Sequence variants of a minibinder against an N-acetyltransferase domain-containing protein

The target, an N-acetyltransferase domain-containing protein: MTIDLEIREAERRDLPAIIALFANDEAGGHGDTTGPEAFGDYLAAFEKIGASVHQTLYVACHSGEVVGTFQTAISTSLPGRGSSSLVIEAVQTREDMRGRGIGERMVRHAIAEARERGAAKVRLTSNASRVDAHRFYERLGFERSHFGFKMQVK

The starting binder, a 90-residue helical design: SMPIEELREVFREIDMLGDDFELITMFASEILQAMENGDREEVKELLEEAKILRETVEEDIENNPNADPDDYKLLELVIRMIEIMERYLN

Folding the sequences together gives this model.
């Protein structure tokens, strides 16, 4: 089942629809809201993403409507003779459009970007990798990183 | 064919669970493509990977006292996927 889908860089006008994707996701748990008091936070983030040559915010559109979103970020390190990784994050499909393979197409688009930009690795940081099946992910072209730690600083 | 259409339904049901399982929907898409191409050897290889996936999902549920209904539904769908592949190959 394949629908017509345009994947393109997000524009400022897309923000209300993108915010709604996150706010309507009960499982997300990030504290997103469509409340007008929060819009300035999203706009500031959108502008920071747009100013970065290392990050891209995308939308997936069907019939002129935003039905999905994702972000990519490129990180380059000196180990590996200047190797790069592309991180896929914030993948979200509009709930009423699930079951149509939209999320898969977004992730495949991000993988194609990684190849075009010469990244050595692709990493996924969204909840889309809940299952800890590292051998399975390696077959799909992903690489599991070693242990990491994070600390909430707010 | 009937196995191919059954696998398309499994793909749709996994995708209906949302974006938490995108790598698994990509895997289901690869199986579907191998079946559509008649590549029985690739389907055999993907079947072995599907069995590893099943074991991993079973372990994740067992180790998570707060496993939610989507985790259990995913396991059911992975088991159905394996059964479809086995029938296709038989």

The target's site includes a loop spanning Val91 to Gly101, the following helix, strand residue Leu124, and a loop and helix between Ala128 and Phe142. All structures and binding outcomes here are computed by a structure prediction model, and none is measured. Each design is made from the working design, the best so far, and compared with it; mutations are always in the binder.

1. With methionine in place of Ile24, one would expect binding about as tight as the starting design's. Ile24, on helix 2, makes no consistent contact with the target, which may explain the tolerance. The model cannot place this variant reliably, however, and isoleucine stays.

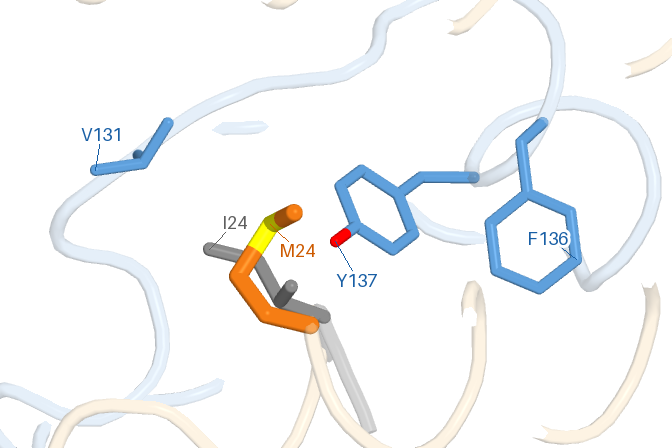
Methionine (orange) in place of Ile24 (gray), with target Val131, Phe136 and Tyr137 in blue. Dashes in these pictures mark polar contacts in a single prediction; the text goes by what most predictions agree on, which may be fewer bonds.

2. Carrying lysine in place of Met26 and aspartate in place of Glu49, the modelled complex appears less stable than the working design's. Met26, on helix 2, lies against target Glu104, Val107, Arg108 and Ile111, while Glu49, on helix 3, only grazes target Phe136 and Arg139. Lysine plausibly suits a partly nonpolar patch beside an arginine poorly, but the variant's geometry is uncertain and neither mutation is tested alone. Both are dropped.

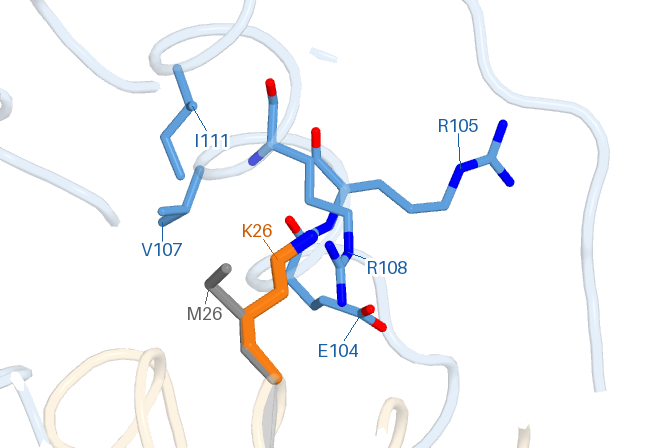
Lysine in place of Met26, overlaid on the earlier pose, with target Glu104, Val107, Arg108 and Ile111.

3. Per the model, alanine in place of Thr56 probably does not alter affinity. Both residues rest against target Ala133 from helix 3, suggesting that this contact does not need threonine's hydroxyl. The working design is unchanged.

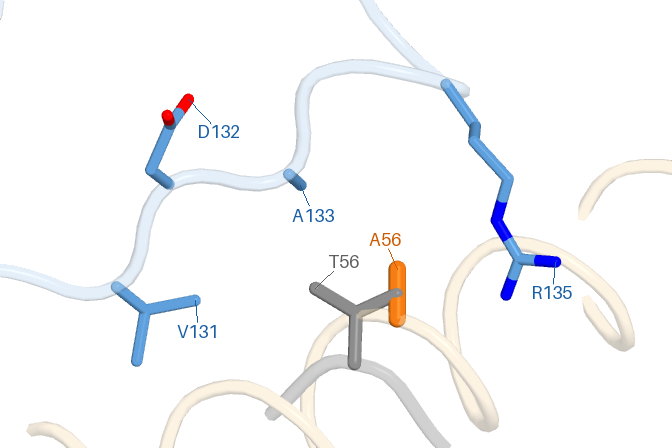
Alanine in place of Thr56, with target Val131, Asp132, Ala133 and Arg135.

4. One would expect serine in place of Asp15 to weaken binding. From helix 1, Asp15 hydrogen-bonds to the backbone of target Gly99, Arg100 and Gly101. A carboxylate suits a loop lined with backbone NH groups, and the shorter, neutral serine probably cannot substitute, although its position is unresolved. Aspartate stays.

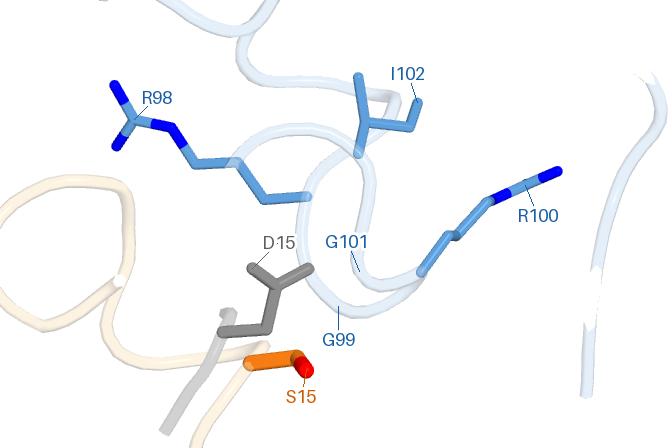
Serine in place of Asp15, with target residues Arg98 to Ile102.

5. With glutamate in place of Met16, the predicted complex appears less stable. Met16, on helix 1, lies against target Arg98 and Gly99. Glutamate might seem a natural partner for arginine, but no dependable binding arrangement emerges. Methionine's nonpolar contact may matter more than charge here, and it is retained.

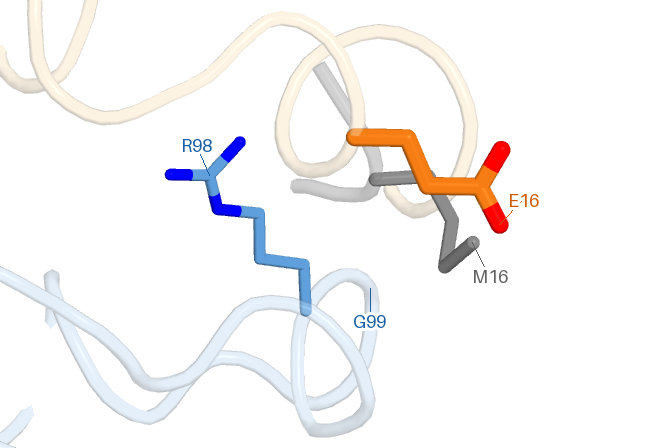
Glutamate in place of Met16, with target Arg98 and Gly99.

6. According to the model, glycine in place of Ser29 probably lowers affinity. Ser29, on helix 2, hydrogen-bonds to target Glu104. Glycine has no hydroxyl and tends to destabilize helices, so either effect could contribute; the variant's structure is too uncertain to tell. Serine stays.

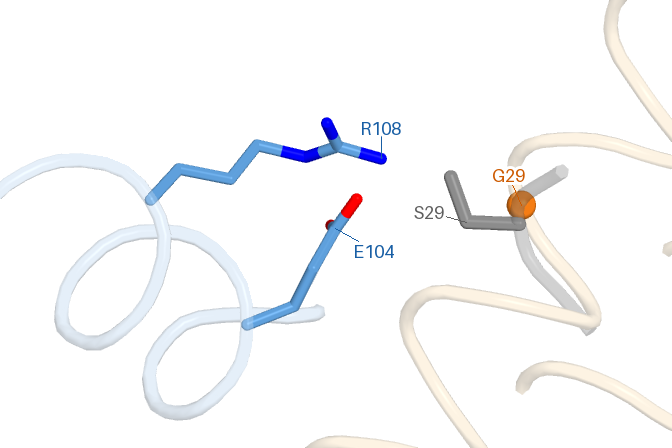
Glycine in place of Ser29, with target Glu104 and Arg108.

7. The design with phenylalanine in place of Asp60 is expected to bind about as tightly as the working design. Asp60, on helix 3, touches target Val131 and hydrogen-bonds to the backbone of target Asp132. The ring instead lies against target Arg130 and Val131, while binder Asp20 loses its packing against that arginine. These changes may offset each other, and the mutation is not kept.

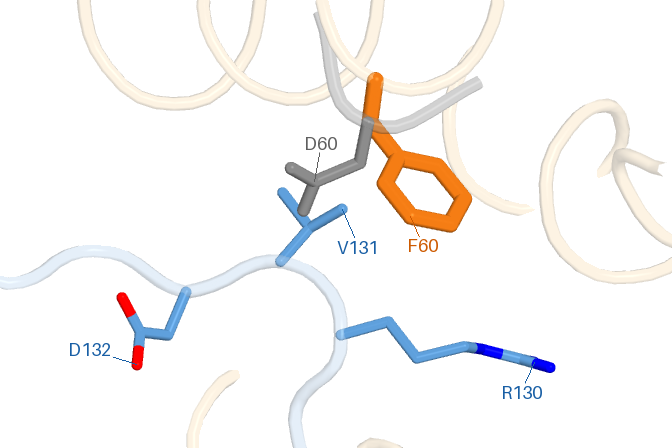
Phenylalanine in place of Asp60, with target Arg130, Val131 and Asp132.

8. Carrying alanine in place of Glu22, the modelled complex appears more stable. Glu22, on helix 2, sits against target Gly103 and Val107 and hydrogen-bonds to the backbone of target Glu104; alanine only brushes them. Binder Glu30 and Glu42 gain salt bridges to target Arg108 and Arg139 respectively, and binder Met26 reaches target Leu140, while binder Leu53 and Thr56 leave target Phe136 and Ala133. Burying a charge on this largely nonpolar spot probably costs more than its hydrogen bond repays. This becomes the working design.

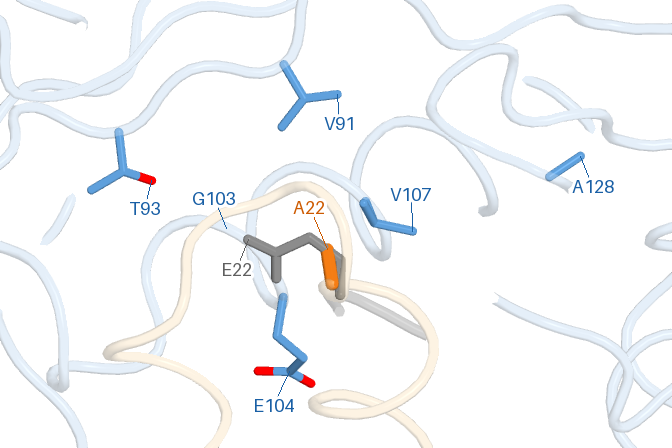
Alanine in place of Glu22, with target residues including Gly103, Glu104 and Val107.

9. Per the model, threonine in place of Ile52 probably leaves affinity unchanged. Ile52, on helix 3, leans on target Arg135, whereas threonine makes no lasting contact. That packing therefore seems to contribute little. The mutation is set aside.

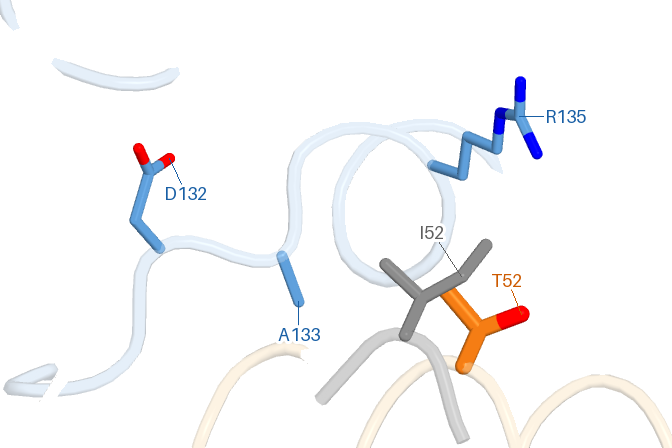
Threonine in place of Ile52, with target Asp132, Ala133 and Arg135.

10. One would expect glutamine in place of Glu48 to leave binding about as tight. Neither residue consistently reaches the target from helix 3, which probably explains why the charge matters little. Binder Thr56 loses a contact with target Asp132 at no evident cost. Glutamate stays.

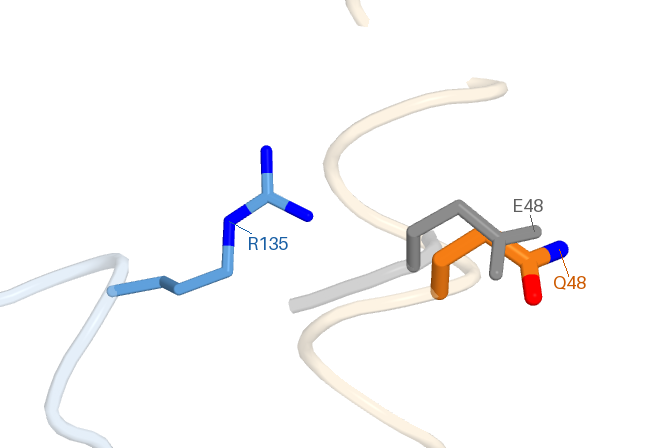
Glutamine in place of Glu48, with target Arg135.

11. With glutamine in place of Ile52, the computed complex appears as stable as the working design's. Glutamine only skims target Arg135, where isoleucine rests against it. Binder Phe21, Glu49 and Thr56 gain contacts with target Val131, Arg139 and Ala133 respectively, while binder Glu30 loses its salt bridge and Thr56 leaves target Asp132. Position 52 again looks tolerant of a polar residue, and the working design stands.

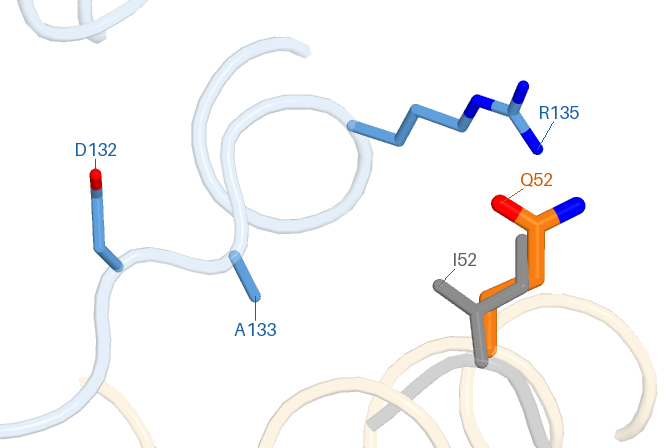
Glutamine in place of Ile52, with target Asp132, Ala133 and Arg135.

12. The model suggests that tyrosine in place of Phe11 probably boosts affinity. Phe11, on helix 1, contacts target Met1 and Gly101. Tyrosine lies against target Gly101 and Glu104 and hydrogen-bonds to that glutamate, as binder Ser29 now does again. These bonds plausibly outweigh the loss of binder Met26's contact with target Leu140 and binder Asp68's salt bridge to target Arg130. Tyr11 joins Ala22 in the working design.

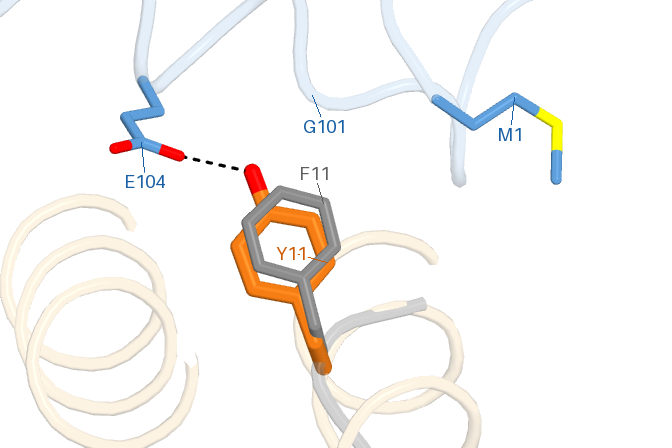
Tyrosine in place of Phe11, with target Met1, Gly101 and Glu104.

13. With isoleucine in place of Asp15, one would expect far weaker binding. Isoleucine's side chain cannot reproduce aspartate's hydrogen bonds to the backbone of target Gly99, Arg100 and Gly101, and the model finds no convincing placement for the variant. Together with the serine result, this suggests that the loop needs the carboxylate. Aspartate stays.

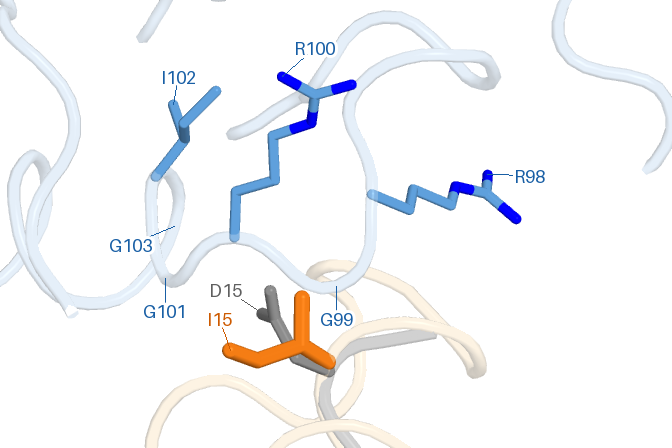
Isoleucine in place of Asp15, overlaid on the earlier pose, with target residues Arg98 to Gly103.

14. Carrying glutamate in place of Asp20 and glutamine in place of Asp71, the predicted complex appears more stable. Asp20, in the loop after helix 1, hardly reaches target Ser126; glutamate settles against target Ala128, and their backbones share a hydrogen bond. On helix 4, Asp71's salt bridge to target Arg130 gives way to glutamine's faint contact with target Ala128 and Ser129. A better-seated binder loop could explain the gain, but neither mutation can be credited alone. Both are carried forward.

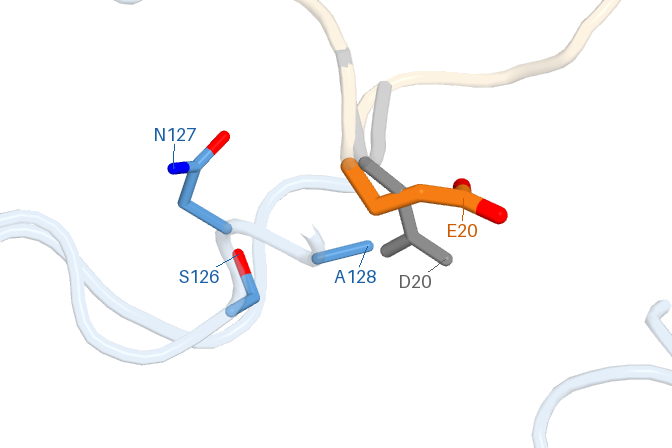
Glutamate in place of Asp20, with target Ser126, Asn127 and Ala128.

15. Per the model, isoleucine in place of Leu17 together with leucine in place of Glu59 probably lowers affinity. Either residue at position 17, on helix 1, only brushes target Arg98. Glu59, on helix 3, forms a salt bridge with target Arg130, whereas leucine holds no persistent contact. The lost bridge is a plausible cause, though β-branched isoleucine could also unsettle its helix. Neither mutation is kept.

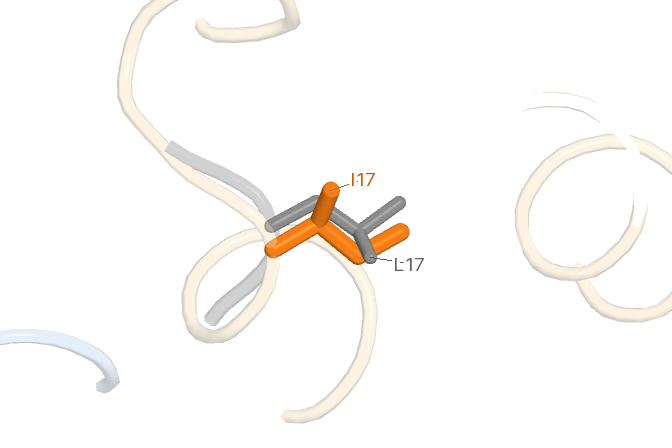
Isoleucine in place of Leu17, with no target residue near enough to draw.

16. One would expect valine in place of Ala22 to tighten binding. Alanine scarcely reaches target Gly103 and Val107 from helix 2, while valine fits against both. Binder Glu49 gains a salt bridge to target Arg139, although binder Leu23 loses a backbone hydrogen bond to target Tyr137 and binder Met26 leaves target Ile111. Valine probably restores the packing that glutamate offers here without burying a charge. The mutation is kept.

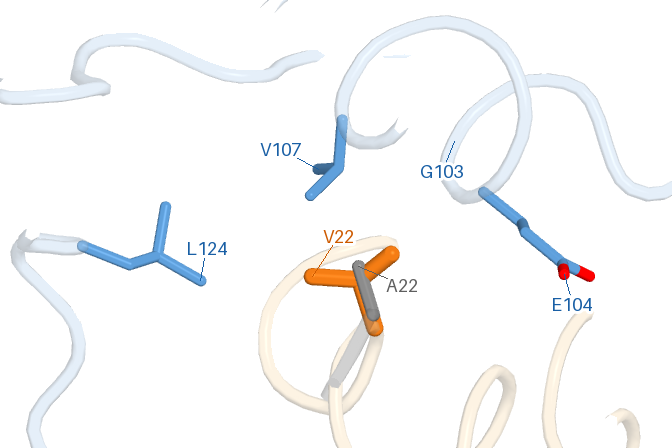
Valine in place of Ala22, with target Gly103, Glu104, Val107 and Leu124.

Design 16 is the best overall and is predicted to bind far better than the starting design, through a confidently modelled interface. It carries Tyr11, Glu20, Val22 and Gln71.

Its sequence: SMPIEELREVYREIDMLGDEFVLITMFASEILQAMENGDREEVKELLEEAKILRETVEEDIENNPNADPDQYKLLELVIRMIEIMERYLN

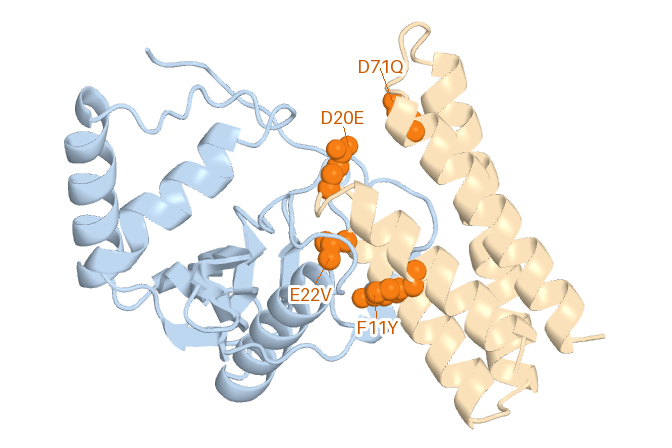
The final complex, with the target pale blue, the binder pale orange and side chains that differ from the start as orange spheres.

Against this target, the predictions favor a binder that grips the loop from Val91 to Gly101 with carboxylates. Binder Asp15 bonds to the backbone of target Gly99 to Gly101, with nonpolar Met16 packed alongside. Binder Asp19 bonds to target Thr93, though no design tests its importance.

Along the following target helix, they favor a compact nonpolar residue at binder position 22, where valine ranks above alanine and alanine above glutamate. They also favor hydroxyl groups at binder positions 11 and 29 to meet target Glu104. Binder Leu23, Met26 and Phe27 cover the nonpolar surface that includes target Val107, Leu124, Phe136 and Tyr137, and acidic residues at binder positions 30, 42 and 49 pair with target Arg108 and Arg139; these roles rest mainly on modelled contacts. Binder Glu20 and Gln71 are favored as a pair, while positions 24, 48, 52, 56 and 60 tolerate the substitutions tried.

In the binder, the predictions argue against removing the carboxylate at position 15, placing glutamate at 16 or 22, or placing glycine at 29. They also disfavor Lys26 combined with Asp49, and Ile17 combined with Leu59.